User: Which surface of the SirA-like protein from Euryarchaeota does this nanobody cover?

Target: MNDFTELTCTNLMIKLKILLKKLAPGETLSFFATREQVDNTCAPFSSNGYQVVWDQEAENRYLVRIGK

Starting nanobody: EVQLVESGGGLVQPGRSLTLSCAASGFSIEYSPMGWYRQAPGKQRELVAAIVRSFTYYADSVKGRFTISRDNAKNSIYLQMNSLRPEDTALYYCAKLLGAMYYGEYTPLAQYWGQGTQVTVSS

Predicted starting complex, target first:
């Protein structure tokens, strides 16, 4: 399981752009993120036709799944 | 194992009140969006109320009459239903939700359901 909580939002955005382009239909990318990363970086990918799902597991720790 | 157990349903007269309870086990409700749904005979299941941390949502049909609340120490949520009407008759379900967004729209997903508790409002 990937843990991206230490990345800046900019570095996360760059990483997600690369990883999501490789995603086949029906596949999902899973990783841990902070609340700021979910709100400012992960959720906005939903505007590009991705479904972004998150479940909070602890204070400032979210399991995020993104798929197309 | 995640379990959601609803209680507090019953038969009541119009204008009266009921409090529904939902005890959760297998996860902490502190970090999970939680909701109450209801399904009347022949109808689709509908979201009635939801709570996410300190934010609450209510369907228009129940706004001002129903209040959702949470007690983290008891790992439970509640639905206070006041001024009950015959139209509120339904099987009420507690649900654990996931946050979700698609095309920029918040679209929460029900992950787990309880078995439901029946509320019947009749003279």
């Amino acid at each position: 399981m990937n843990d991206f909580t230490e990345l800046t939002c900019t570095n996360l955005m760059i990483k997600l752009k690369i990883l999501l382009k490789k995603l086949a239909p029906g596949e999902t990318l899973s990783f841990f993120a902070t609340r700021e990363q979910v709100d400012n970086t992960c959720a906005p990918f939903s505007s590009n036709g991705y479904q972004v799902v998150w479940d909070q597991e602890a204070e400032n720790r979210y399991l995020v799944r993104i798929g197309k | 194992e995640v379990q959601l157990v609803e209680s507090g349903g019953g038969l009541v007269q119009p204008g009266r009140s009921l409090t529904l309870s939902c005890a959760a086990s297998g996860f902490s409700i502190e970090y999970s969006p939680m909701g109450w749904y209801r399904q009347a005979p022949g109808k689709q299941r509908e979201l009635v109320a939801a709570i996410v941390r300190s934010f609450t949502y209510y369907a228009d049909s129940v706004k001002g009459r129903f209040t959702i609340s949470r007690d983290n120490a008891k790992n439970s949520i509640y639905l206070q239903m006041n001024s009950l009407r015959p139209e509120d008759t339904a099987l009420y379900y507690c649900a654990k939700l996931l946050g979700a967004m698609y095309y920029g729209e918040y679209t929460p997903l029900a992950q787990y359901w309880g078995q439901g508790t029946q509320v019947t409002v009749s003279s």

Model: It covers a strand running from target Q51 to A58, the flanking loop residues, and part of a helix around S46. The binder's CDR3 loop lies along the strand, making backbone hydrogen bonds with target V52 and W54, while CDR1 sits by target Q56 to E59. Numbering is sequential along each chain, not by an antibody scheme. All structures and binding effects here are computed, and would need experiments to confirm them.

User: How does the mutant with A100F and G104Y fare against the starting design?

Model: It is predicted to fare far worse. In the starting CDR3, A100 rests against target V53, and the backbone of G104 hydrogen-bonds to target S46. The mutant cannot be placed reliably on the target, so its contacts are unknown. The added rings may crowd the loop, but either substitution could be responsible. The start remains the baseline, meaning the best design so far.

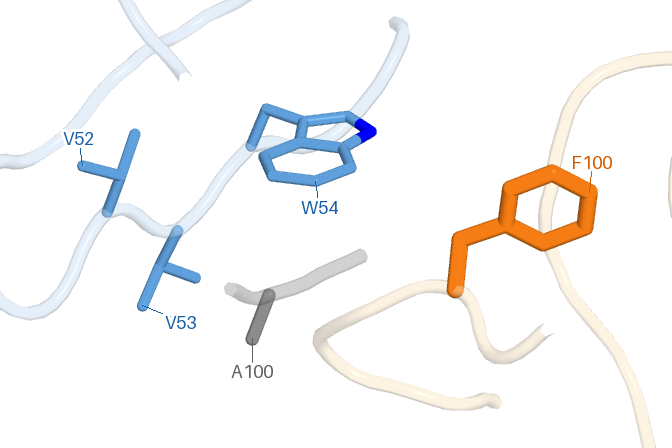
A100F is laid onto the earlier design's pose beside target V52, V53 and W54, with the old side chain gray, the new one orange and target residues blue. Only one of the repeated predictions is pictured each time, with dashes for its possible hydrogen bonds; the discussion ignores those that don't recur across predictions.

User: What happens to binding if we go with Y103N?

Model: Predicted binding improves. Both residues make a backbone hydrogen bond with target S46, but asparagine gives up tyrosine's packing against target G49. The ring therefore seems dispensable, though the contacts don't explain the gain. Y103N joins the baseline.

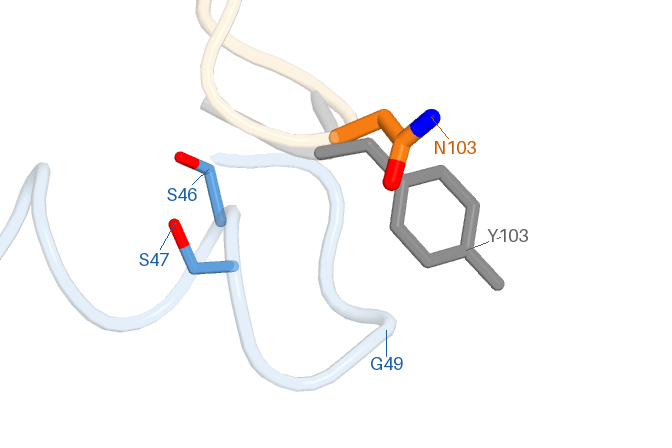
Y103N is shown with target S46, S47 and G49.

User: How's binding affected by G99H?

Model: Hardly at all, in the prediction. Histidine keeps glycine's backbone hydrogen bond with target W54 and adds packing against that residue, while binder L109 loses contact with target V53. The gain and loss may cancel. The baseline stays as it is.

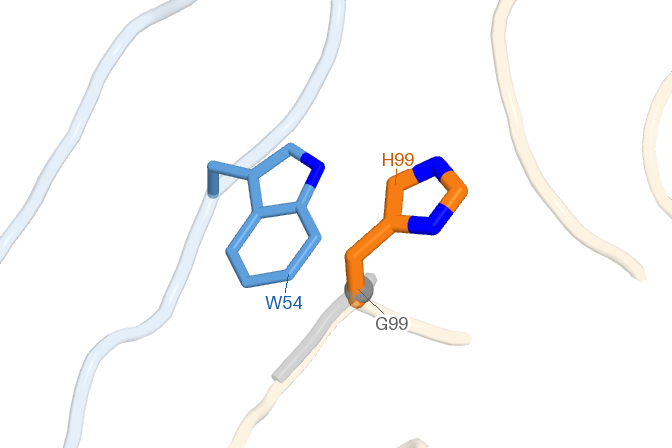
G99H is shown with target W54.

User: Suppose someone swaps in S32K and G99H together. Is that an upgrade?

Model: Yes, a predicted upgrade. In CDR1, S32 only grazes target D55, whereas the longer, positive lysine forms a salt bridge with it and hydrogen-bonds to the backbone of target Q56. H99 again lies against target W54, while binder Y31, Y106 and L109 lose packing on target Q56, W54 and V53, respectively. Since G99H alone is neutral, the lysine probably supplies the benefit. Both substitutions carry forward.

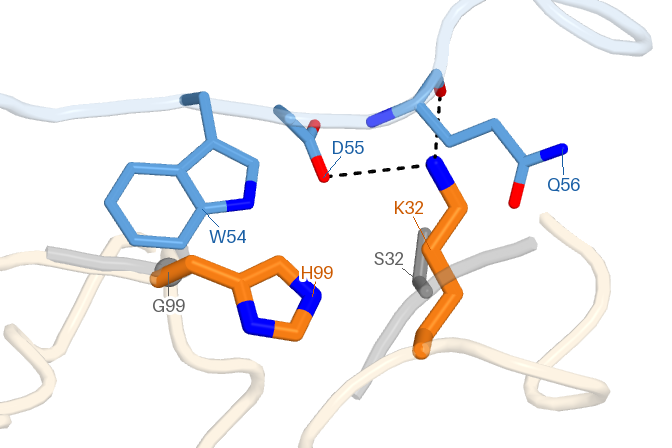
G99H and S32K are shown with target W54, D55 and Q56.

User: Tell me whether L98W helps or compromises binding.

Model: It severely compromises predicted binding. L98, in CDR3, sits against target V53 and D55. Tryptophan keeps those contacts and also reaches target R65, so lost packing is not the explanation. Its rigid bulk may fit poorly beside the salt bridges to target D55. L98 stays.

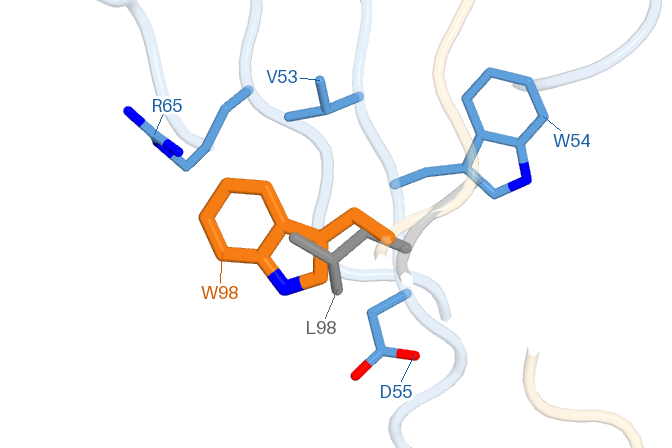
L98W is shown with target V53, W54, D55 and R65.

User: Compare the A110V mutant with the baseline: which binds more tightly?

Model: The mutant is expected to. Neither residue at this CDR3 position has a lasting contact with the target. Elsewhere, binder Y31 gains packing on target Q56 and A58, binder K32 settles against target D55, and binder R53 is no longer near the like-charged target R35. This suggests an indirect effect, perhaps through loop positioning. A110V is kept.

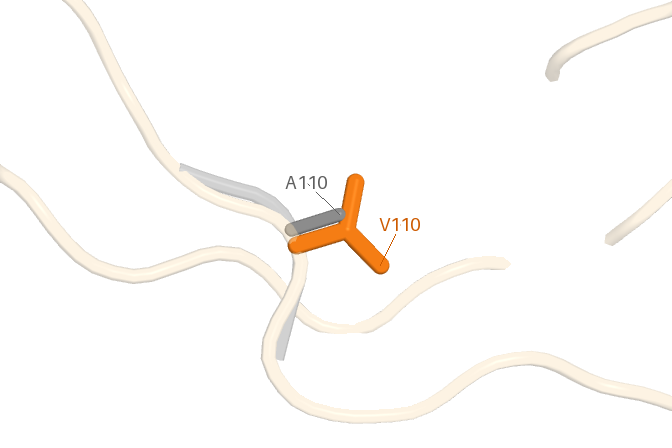
A110V is shown with no target residue close enough to draw.

User: How does H99V with A100F fare against the baseline?

Model: Far worse, by prediction. V99 preserves the backbone bond and packing with target W54, and F100 extends alanine's contact with target V53 to Q51. Binder M101 and Y102 also gain packing, so the contacts don't account for the drop, and neither substitution can be blamed alone. Both are left out.

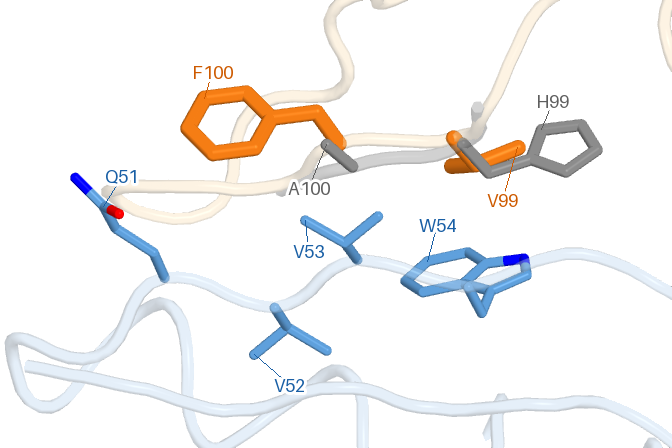
H99V and A100F are shown with target Q51, V52, V53 and W54.

User: What happens if we go with N103Q?

Model: Computed binding is roughly unchanged. The longer glutamine makes the same backbone hydrogen bond with target S46, a bond that needs no particular side chain. The baseline keeps N103.

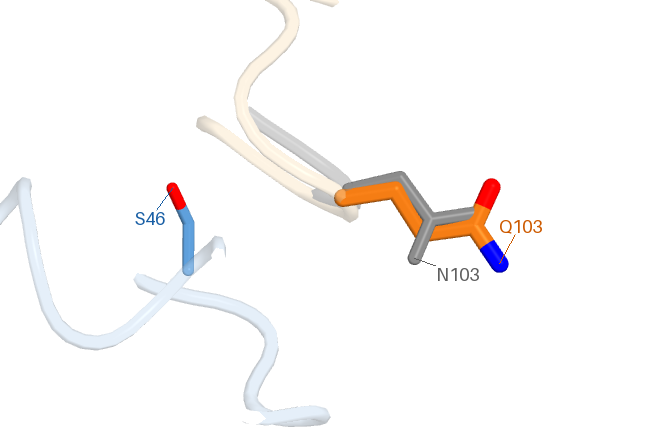
N103Q is shown with target S46.

User: How's binding affected by H99Q?

Model: Negatively, as modelled. Glutamine retains both the backbone bond and the packing with target W54. A flexible amide may sit against tryptophan less well than histidine's compact ring, although the contacts show no difference. H99 stays.

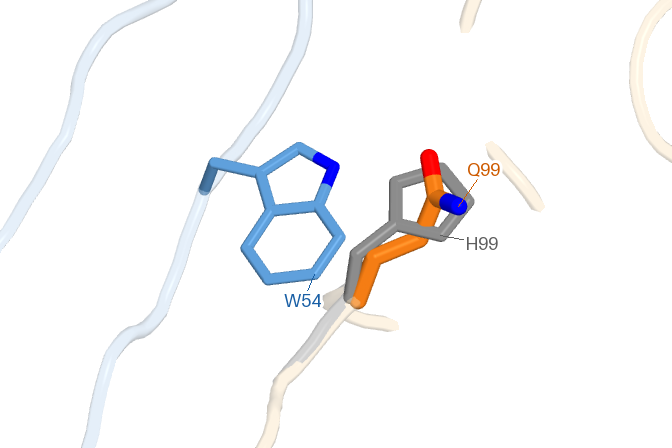
H99Q is shown with target W54.

User: Would swapping in P33L be an upgrade?

Model: Yes, it is a computed upgrade. P33, in CDR1, only brushes target D55, and leucine has no persistent target contact. Binder A100 also loses its packing on target V53, so the contacts offer no explanation. Replacing proline might relax the backbone next to binder K32. P33L enters the baseline.

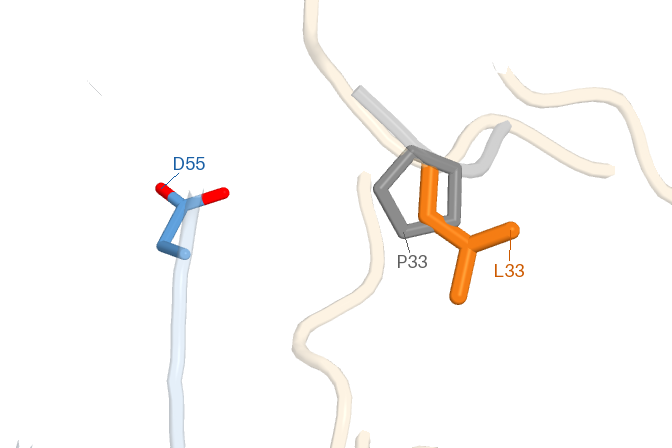
P33L is shown with target D55.

User: Tell me whether N103V helps or compromises binding.

Model: Neither; predicted binding is intact. Valine keeps the backbone bond with target S46, and binder M101 gains packing on that serine. Asparagine, glutamine and valine perform alike, which suggests that polarity matters little here. N103 remains.

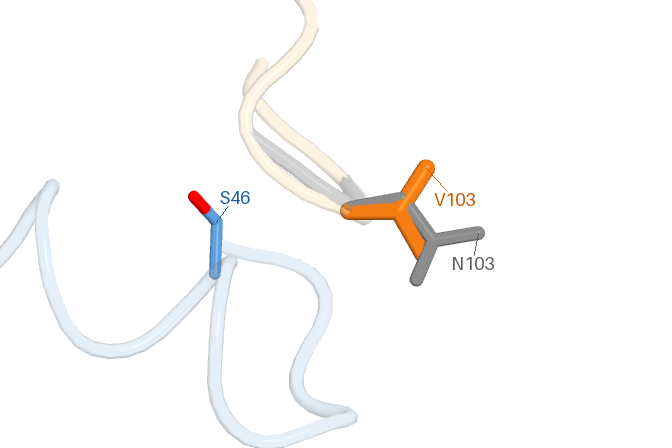
N103V is shown with target S46.

User: Which binds more tightly, the baseline or the mutant with F55T and A100S?

Model: Neither; they are predicted to be equivalent. Binder position 55, in CDR2, makes no stable target contact with either side chain. A100 lightly touches target V52 to W54, while serine's hydroxyl hydrogen-bonds to target Q51. That bond may only repay the cost of displacing water, though the two substitutions could also offset each other. Neither is kept.

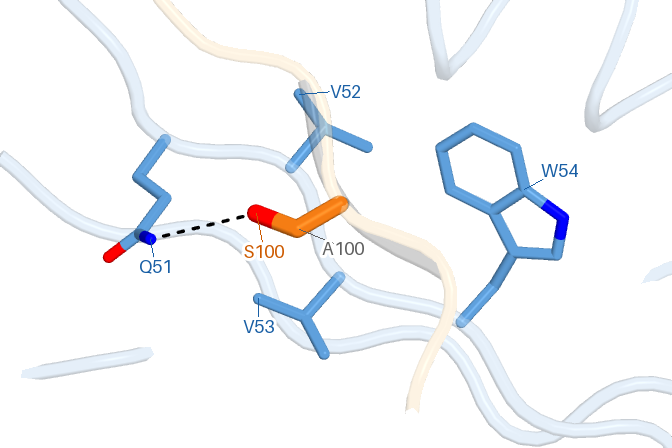
A100S is shown with target Q51, V52, V53 and W54.

User: How does Y31R with Q111K fare?

Model: About equally, in the model. Arginine keeps tyrosine's packing on target Q56 and A58 but loses that on E59. CDR3 position 111 only skims target D55 before and after, and binder K32 loses its packing there. The baseline is unchanged.

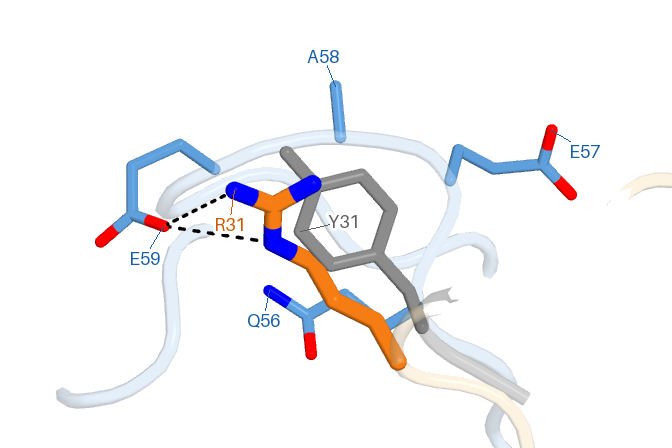
Y31R is shown with target Q56, E57, A58 and E59.

User: What happens with Y31R alone?

Model: Predicted binding stays about the same. Again the packing on target Q56 and A58 survives and that on E59 goes. Arginine forms no salt bridge despite the nearby glutamates, so simply placing positive charge near acids seems insufficient. Y31 stays.

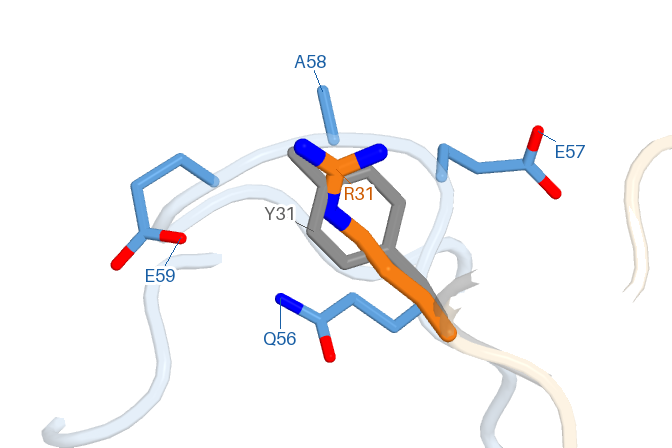
Y31R alone is shown with target Q56, E57, A58 and E59.

User: How's binding affected by H99Y?

Model: It is expected to weaken. Tyrosine keeps the backbone bond and packing with target W54, and binder A100 regains packing on target V53, so the contacts leave the loss unexplained. An aromatic ring is apparently not enough, and this one may be too large. H99 is retained.

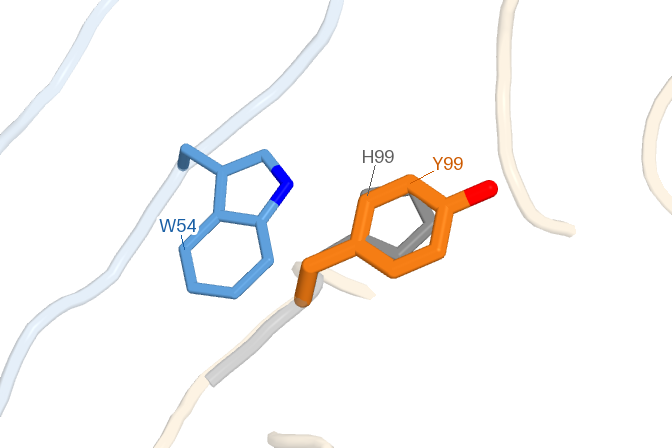
H99Y is shown with target W54.

User: Suppose someone swaps in A100M. Is that an upgrade?

Model: No, the prediction is more of a wash. Methionine lies against target Q51 and V53, where alanine only grazes the strand. There appears to be room for a flexible side chain, but little reward for filling it. A100 stays.

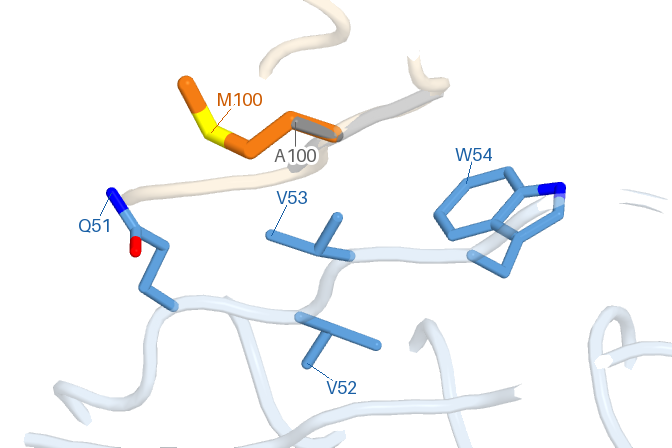
A100M is shown with target Q51, V52, V53 and W54.

User: Tell me whether L98E with H99E helps or compromises binding.

Model: Predicted binding is badly compromised. E98 still touches target V53 and gains a salt bridge with target R65, but it replaces leucine's packing on target D55 with a nearby like charge. E99 keeps histidine's contacts with target W54. Binder Y106 loses its packing on that tryptophan, while A100 gains packing on target V53. Repulsion from target D55 is a plausible cause, but neither substitution is isolated, and neither is kept.

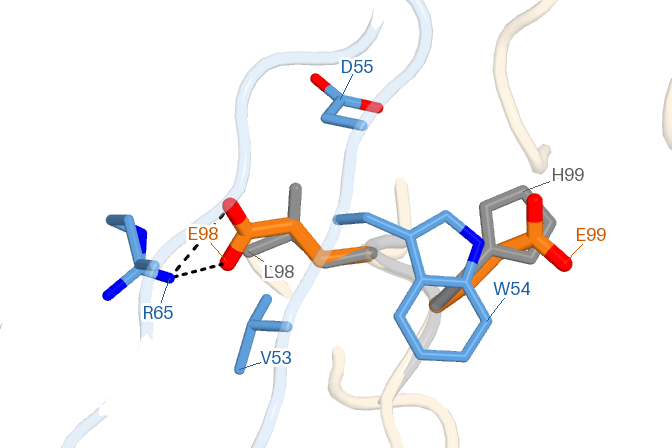
L98E and H99E are shown with target V53, W54, D55 and R65.

User: Which design ranks best overall?

Model: The one carrying S32K, P33L, G99H, Y103N and A110V. It has a confidently modelled interface and is predicted to bind far better than the start.

Final nanobody: EVQLVESGGGLVQPGRSLTLSCAASGFSIEYKLMGWYRQAPGKQRELVAAIVRSFTYYADSVKGRFTISRDNAKNSIYLQMNSLRPEDTALYYCAKLLHAMYNGEYTPLVQYWGQGTQVTVSS

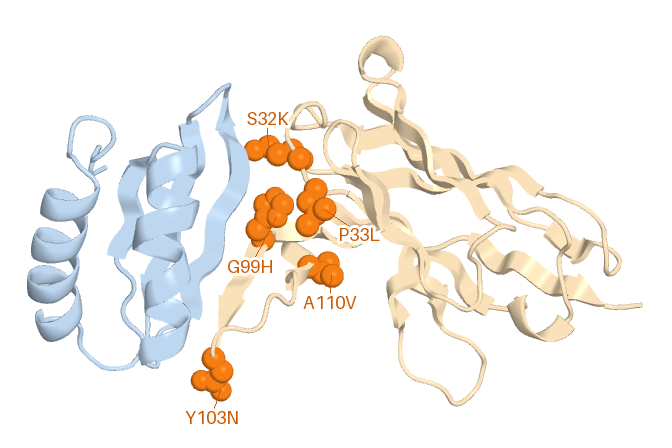
The whole final complex is shown with the target pale blue, the binder pale orange and the side chains that differ from the start as orange spheres.

User: What does this target want from a binder?

Model: The predictions favor a CDR3 backbone that hydrogen-bonds along the strand and helix, with binder 99 meeting target W54, 101 meeting V52, and 103 and 104 meeting S46. Nonpolar and aromatic side chains surround those bonds: binder L98 covers target V53, binder M101 and Y106 cover target W54, and binder Y102 covers target Y50 and Q51.

At the acidic end, they favor positive charges that reach their partners. In the final model, binder K32 pairs with target D55 and E57, binder K96 with target D55, and binder R53 with target E59. Tyrosine or arginine serves at binder 31, while L33 and V110 seem to help indirectly.

Within CDR3, they favor histidine at 99 over glutamine or tyrosine, with glycine comparable in an earlier baseline. Position 100 accepts alanine or methionine, and 103 does better with asparagine than tyrosine, with glutamine and valine matching asparagine. They disfavor tryptophan at 98, paired glutamates at 98 and 99, and both combinations containing F100. On this surface, extra contact does not by itself mean tighter predicted binding.